# Designing a nanobody against a thioesterase superfamily protein

The target is a thioesterase superfamily protein from Cyanobacteriota.

Target sequence: MSAIVYSEDREVQPQHCDVQNHLNNVVYVQWIQEIAIAAYRSKGYTREFDEKNQIIWFVRRHEVDYLAPAFVGDMIRLTTWVERGTLSTFFRQVEFMRVSDQKMMCRSLTEWCYFDANRNRPTKIPNEIKDVFLPDD

Starting nanobody, numbered sequentially along the chain: QVQLVETGGGLVQAGGSLRLSCATSGFTSRIYTMGWYRQAPGKERELVASIFFDGITNYADSVKGRFTISRDNAKNTISLEMNSLKPDDTAVYYCNIRLLGSGGKQNWGQGTQVTVSS

Backbone model:
Amino acid sequence: MSAIVYSEDREVQPQHCDVQNHLNNVVYVQWIQEIAIAAYRSKGYTREFDEKNQIIWFVRRHEVDYLAPAFVGDMIRLTTWVERGTLSTFFRQVEFMRVSDQKMMCRSLTEWCYFDANRNRPTKIPNEIKDVFLPDD
Amino acid sequence: QVQLVETGGGLVQAGGSLRLSCATSGFTSRIYTMGWYRQAPGKERELVASIFFDGITNYADSVKGRFTISRDNAKNTISLEMNSLKPDDTAVYYCNIRLLGSGGKQNWGQGTQVTVSS
Repeated sequence: MSAIVYSEDREVQPQHCDVQNHLNNVVYVQWIQEIAIAAYRSKGYTREFDEKNQIIWFVRRHEVDYLAPAFVGDMIRLTTWVERGTLSTFFRQVEFMRVSDQKMMCRSLTEWCYFDANRNRPTKIPNEIKDVFLPDD
Repeated sequence: QVQLVETGGGLVQAGGSLRLSCATSGFTSRIYTMGWYRQAPGKERELVASIFFDGITNYADSVKGRFTISRDNAKNTISLEMNSLKPDDTAVYYCNIRLLGSGGKQNWGQGTQVTVSS
């Protein structure tokens, strides 16, 4: 079974840009988290589901490579998938590609830790969730 | 080794049609993006058409309505149907793919010449 790959297109707007008129590096990080959550939600893991089941995810680390500046009016394809995992952590890729010329604008790897609210520490990702998001060998 | 082989180029009269094909092989990862680029003498390589993994296509303004990109997953091929060709379409055409999990690495074919005579 192939990896679950999720994507959204977003247009760079003036409010997204820094004083140099480039898509703001902080907005990239905001979008990294938003698309990760959207991908997770797209498989039925709603906020209500997570609350009922006491599921908490938190970000331990973002690694972000800013490869080229994006400008107002650029349409950016955000694409995300879980590349690999450990017992308690998904390593999620997000890539930002300008649609018009397929130029890679930004690439990231984010460590999302599965957290058991009752134990206040990272814990094993349930197999059901792993089977949905981790790529087949 | 990832291999991309373009075929279908040649000489054609203005107003004519050509179909380019790209055979891809040498990988097990899922193709994440694929596209056709072209480069005319003295110009930079430019995107002509692309397909994303979910089937969404994109075309350069200069070819919209005349060119059609398609894929055949069973044969691991991508094609570019080129209609209503103009002398300005004269270029070397390159197939390009990116594989899932490659960090955005582009894989290029060697190119096929398309020449449109007036």

All structures and outcomes here are computed rather than measured, so every verdict on binding is a prediction from a modeled interface.

## Round 1

What happens with F52Q, in the binder's CDR2?

Prediction: It scores below the starting design. F52 lies against the target's R77 and M97, whereas the glutamine variant cannot be placed reliably. A flat aromatic ring probably suits those long side chains better than a flexible, polar amide does.

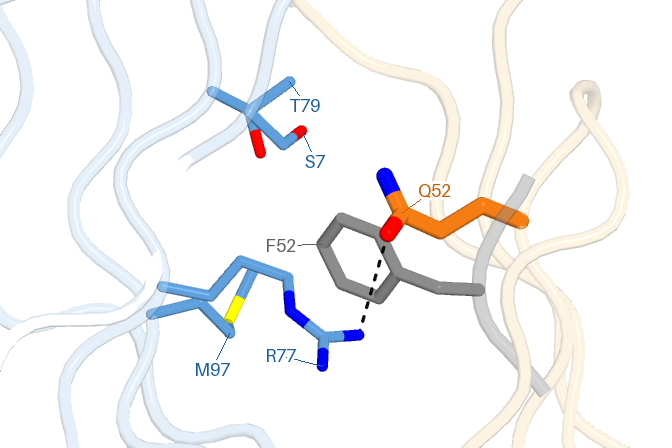
F52Q near target R77 and M97, with the old side chain gray, the new one orange and target residues blue. Throughout, dashed lines are the polar contacts of just the one model drawn; the text counts only contacts that most of the models share.

## Round 2

How does G104F in CDR3 fare?

Prediction: This also scores below the start. G104 only grazes the target's E95 and M104, and with phenylalanine the model finds no dependable arrangement. The ring may lack room, or the loop may need glycine's flexibility.

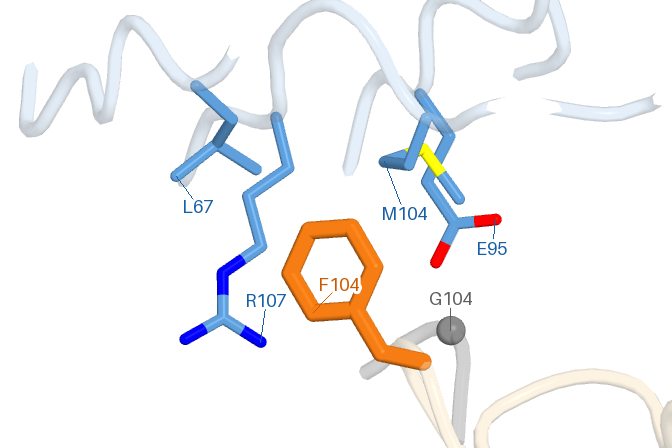
G104F near target E95, M104 and R107.

## Round 3

What comes of Y32W + G103D, in CDR1 and CDR3?

Prediction: The pair scores below the start. Y32 rests on target T79 and M97, and the G103 backbone hydrogen-bonds to target R107. The variant's placement is uncertain, so there is no evidence that the new aspartate pairs with that arginine. Either mutation could be responsible.

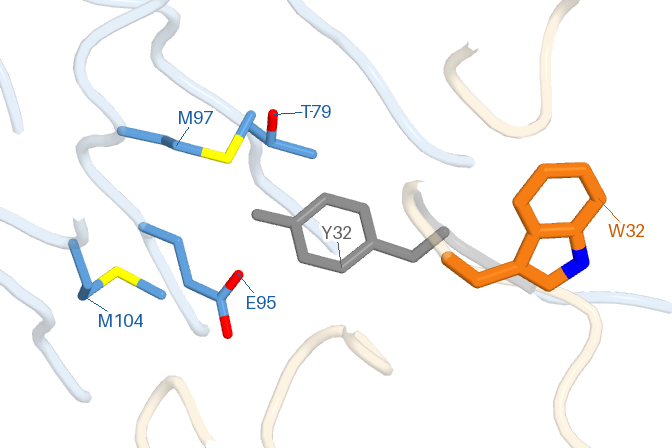
Y32W near target T79, E95 and M97.

## Round 4

Where does R30N + Y32D in CDR1, plus L100Q in CDR3, leave the design?

Prediction: It scores below the start. R30 hydrogen-bonds to target S2 and the A3 backbone, Y32 covers T79 and M97, and L100 sits against V5 and W81. No trustworthy complex emerges. Polar side chains may be poor partners for these largely nonpolar patches, though the three effects cannot be separated.

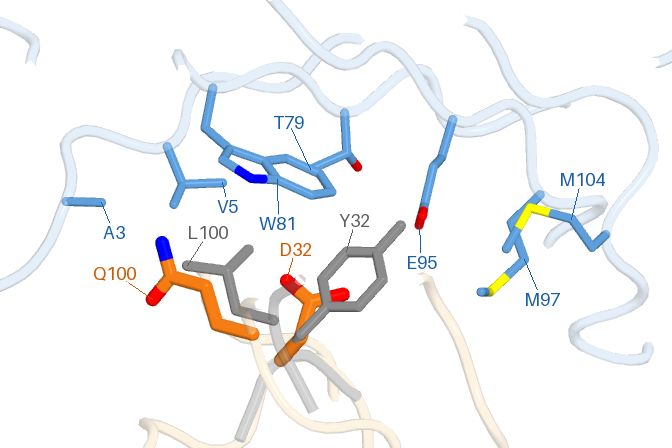
Y32D + L100Q, laid onto the earlier design's pose, near target V5, T79, W81 and M97.

## Round 5

What does N58Y in CDR2 do?

Prediction: It scores above the start and becomes the best design so far. N58 touches target V99 and hydrogen-bonds to its backbone. Tyrosine gives up that bond but lies across both V99 and S100, suggesting that broad coverage of this target loop is worth more.

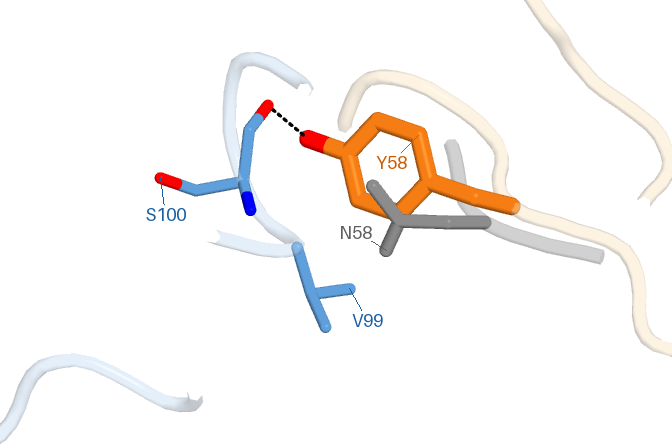
N58Y beside target V99 and S100.

## Round 6

What is the effect of T33S in CDR1?

Prediction: It scores about level with the best design so far and is not kept. In that design T33 hardly reaches target Q102, while serine, one methyl group smaller, hydrogen-bonds to it. An extra hydrogen bond need not bring a gain, perhaps because both partners must give up bonds to water.

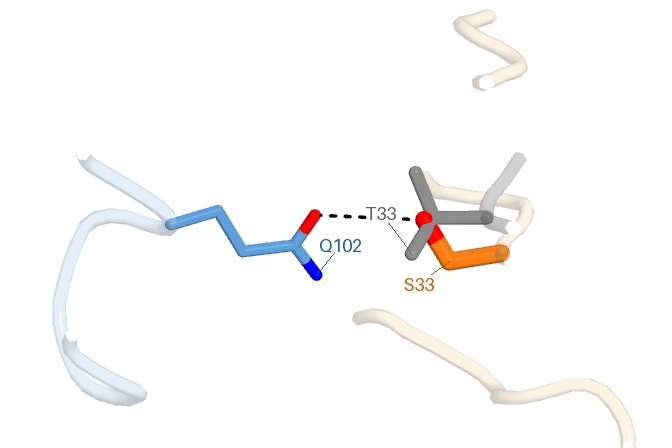
T33S beside target Q102.

## Round 7

How does the design respond to D54E in CDR2?

Prediction: It scores far below the best design so far. D54 forms a salt bridge with target R77. Glutamate keeps the charge and adds just one methylene group, yet the binder no longer settles into a clear position. The bridge seems to depend on reach and geometry as well as charge.

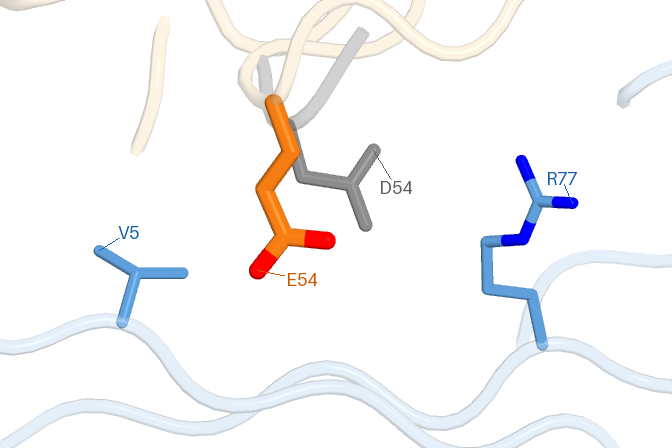
D54E near target V5 and R77.

## Round 8

What follows from R98Q in CDR3?

Prediction: The variant scores above the best design so far and replaces it. R98 presses against target M97 and Q102, hydrogen-bonding to both the side chain and backbone of Q102. Glutamine retains only the backbone bond.

The surroundings shift too. Binder I31 meets target V5, T33 meets M97, and the M34 backbone bonds to Q102, while R30 loses its bond to A3 and Y32 leaves T79. A smaller, uncharged residue may let the loops seat more comfortably.

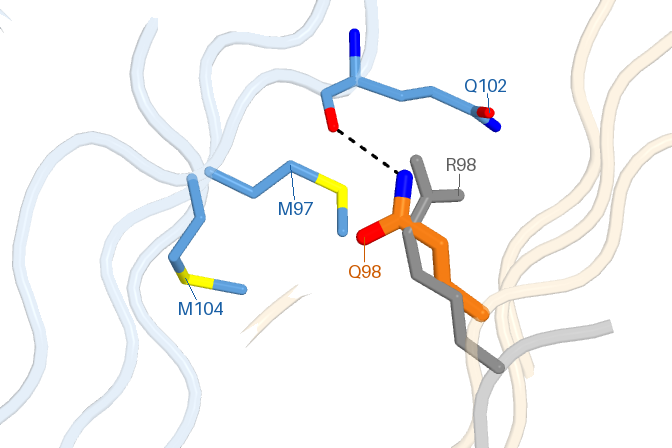
R98Q near target M97, Q102 and M104.

## Round 9

What about T33S + F53Y, in CDR1 and CDR2?

Prediction: Together they score far above the best design so far, and both are carried forward. S33 trades threonine's packing on target M97 and Q102 for a hydrogen bond to Q102. Where F53 rests on target V5 and T79, Y53 rests on V5 and S7 and hydrogen-bonds to both the side chain and backbone of S7.

Binder R30 and Y32 recover the contacts lost in round 8, while that round's I31 and M34 contacts disappear, as does a bond from framework Y37 to target Q102. Since T33S alone made little difference earlier, tyrosine's added hydroxyl is the likelier cause, but the background has changed and F53Y is not tested alone.

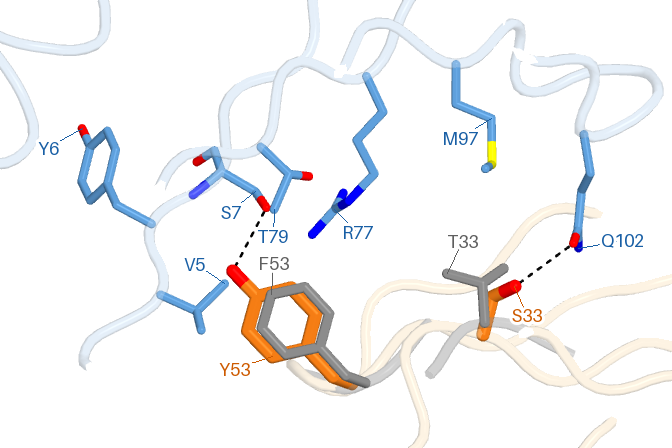
F53Y + T33S near target V5, S7, T79 and Q102.

## Round 10

How does L100R in CDR3 compare?

Prediction: It scores far below the best design so far. Here L100 contacts target W81, and arginine reaches both W81 and V5. However, binder R30 loses its bond to the A3 backbone and Y53 its bond to the S7 backbone. A long, charged side chain on this hydrophobic patch may disturb the fit elsewhere.

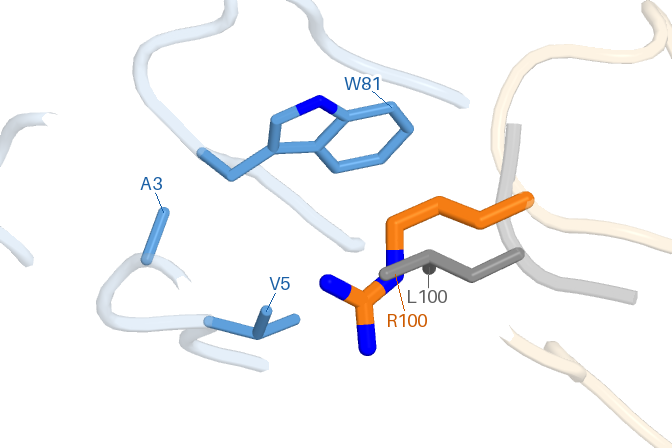
L100R near target A3, V5 and W81.

## Round 11

What results from F52L + G104V, in CDR2 and CDR3?

Prediction: This pair scores far below the best design so far. F52 lies on target R77 and G104 brushes M104, but the variant's docking is too uncertain to read. Leucine keeps hydrophobicity without the flat ring, and valine restricts the backbone. Both positions resisted change earlier, so either could matter.

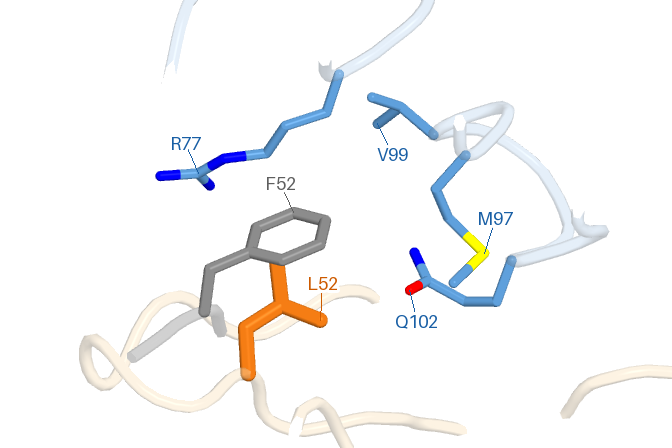
F52L near target R77, M97 and V99.

## Round 12

How do the three CDRs take M34S + I56V + Q98T, one mutation in each?

Prediction: The combination scores above the best design so far, and all three are kept. M34 only skims target Q102, and S34 has no lasting target contact. V56 packs against target R77 as isoleucine does. T98 gives up glutamine's contact with M97 and its hydrogen bonds to Q102, and binder S50 also loses a bond to Q102.

These contacts do not explain the gain. All three side chains shrink, which might ease crowding, but none can be credited individually.

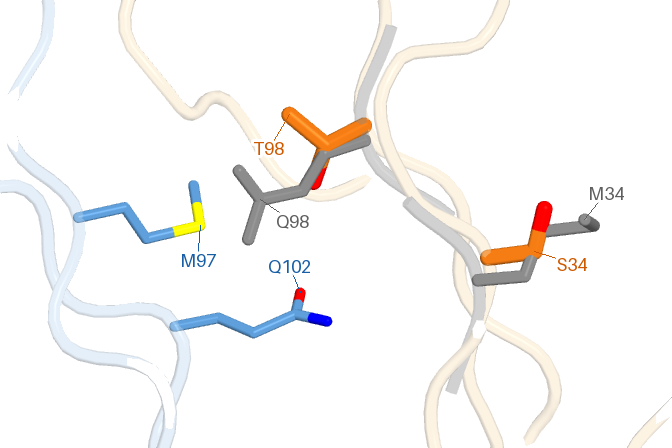
Q98T + M34S near target M97 and Q102.

## Round 13

What happens with Y32R + D54L + L100N, again spanning the three CDRs?

Prediction: It scores far below the best design so far, and the model offers no convincing complex. The mutations remove the tyrosine that covers target T79 and M97 and hydrogen-bonds to T79, the charge that pairs with R77, and the leucine on V5 and W81. Any of these losses could be costly.

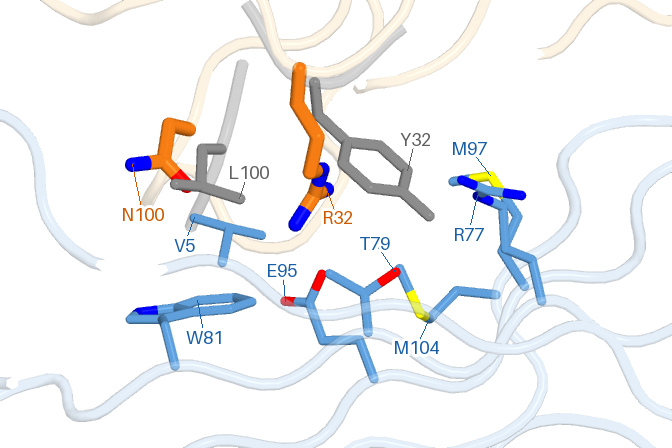
Y32R + L100N, laid onto the earlier design's pose, near target V5, T79, W81 and M97.

## Round 14

Where does Y58T + G101D, in CDR2 and CDR3, land?

Prediction: The variant scores far below the best design so far. T58 still touches target V99 but loses tyrosine's contact with S100. G101 lies at the fringe of target W81, E95 and R107, whereas aspartate packs on W81 and brings its negative charge close to target E83. Binder L100 also slips off V5. Reduced coverage and charge repulsion are both plausible causes.

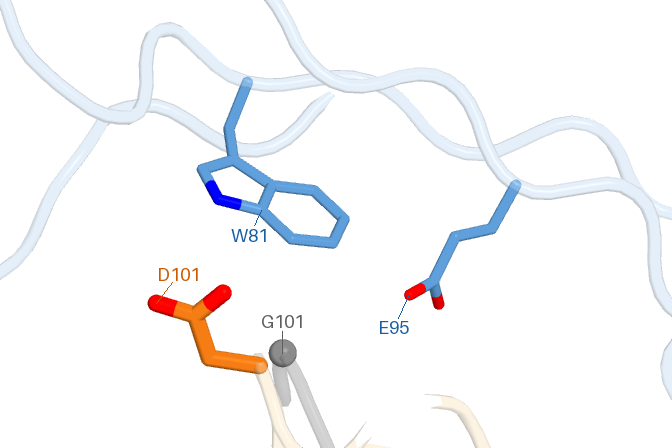
G101D near target W81 and E95.

## Round 15

What does S33D + Y58R + G103Q, in CDR1, CDR2 and CDR3 respectively, produce?

Prediction: It scores far below the best design so far. Beforehand, S33 bonds to target Q102, Y58 covers V99 and S100, and G103 lightly touches E95, M104 and R107. The variant has no reliable placement, leaving it unclear whether the new charges, the lost ring or the replaced glycine matters most.

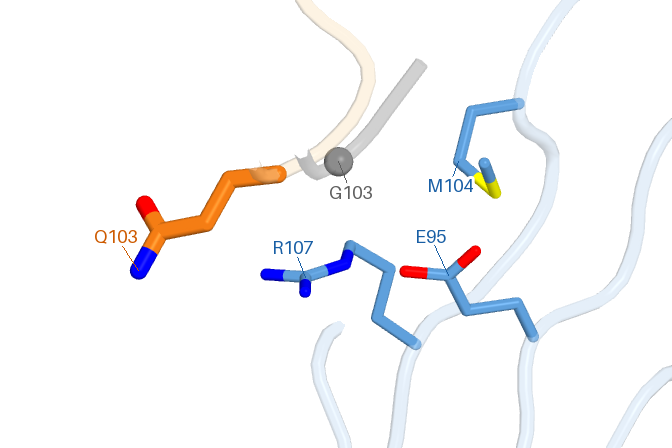
G103Q, laid onto the earlier design's pose, near target E95, M104 and R107.

## Round 16

How does Y53F + V56T, both in CDR2, turn out?

Prediction: The two score far below the best design so far. F53 keeps the packing on target V5 and S7 but loses tyrosine's hydrogen bonds to both backbones and to the S7 side chain. T56 stays against target R77 and adds a hydrogen bond to it. Taken with round 9, this points to the Y53 hydroxyl, although a cost from the more polar T56 cannot be excluded.

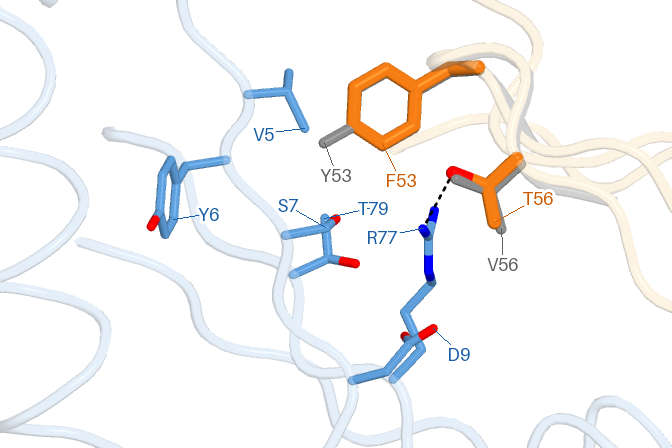
Y53F + V56T near target V5, S7 and R77.

## Round 17

What is the outcome of R30I in CDR1?

Prediction: It scores below the best design so far. R30 hydrogen-bonds to the backbone of target A3, which an isoleucine side chain cannot do. I30 touches target M1 instead, and packing against a probably mobile chain end seems a poor substitute.

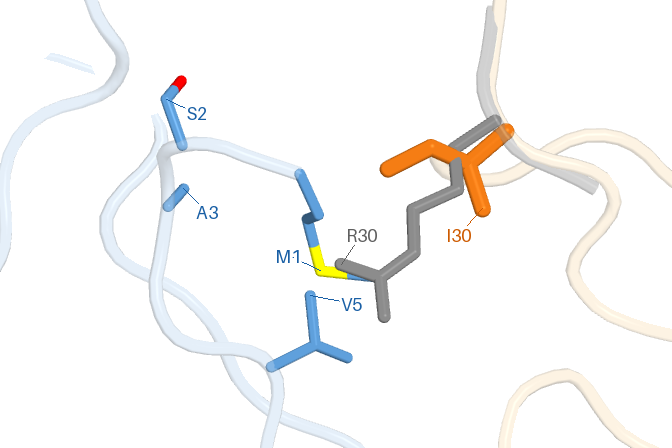
R30I near target M1, S2 and A3.

## The resulting design

The best design overall comes from round 12. It carries T33S + M34S + F53Y + I56V + N58Y + R98T, scores far above the start, and has a confidently predicted interface.

Final sequence: QVQLVETGGGLVQAGGSLRLSCATSGFTSRIYSSGWYRQAPGKERELVASIFYDGVTYYADSVKGRFTISRDNAKNTISLEMNSLKPDDTAVYYCNITLLGSGGKQNWGQGTQVTVSS

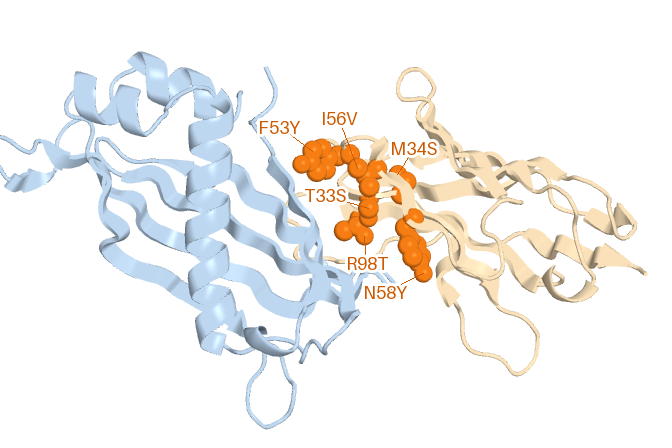
The whole final complex, with the target pale blue, the binder pale orange and side chains that differ from the start as orange spheres.

## What this target wants from a binder

The predictions favor a binder that covers the target's strands and neighboring loops with aromatic and hydrophobic side chains, secured by a few well-placed polar bonds. CDR2 carries much of this. Target R77 is met by the F52 ring, a small hydrophobic V56 and the short acid D54. Y53 supplies both packing and hydrogen bonds at target V5 and S7, while Y58 spreads over V99 and S100.

In CDR1, the predictions favor arginine at 30 to bond to the target's A3 backbone. They also retain Y32 on T79 and M97 and S33 at Q102, although Y32 is only changed alongside other residues and S33 shows no benefit alone. In CDR3, they favor leucine at 100 against target V5 and W81, and a smaller, uncharged residue in place of arginine at 98.

The changes to avoid, by these predictions, are lengthening D54, removing the ring at 52 or 58, dropping the hydroxyl at 53, putting a polar or charged residue at 100, and bringing an acid near target E83. Every variant replacing binder G101, G103 or G104 also scores below its parent. Several of these cautions rest on combined mutations, so they are less certain than those from single changes.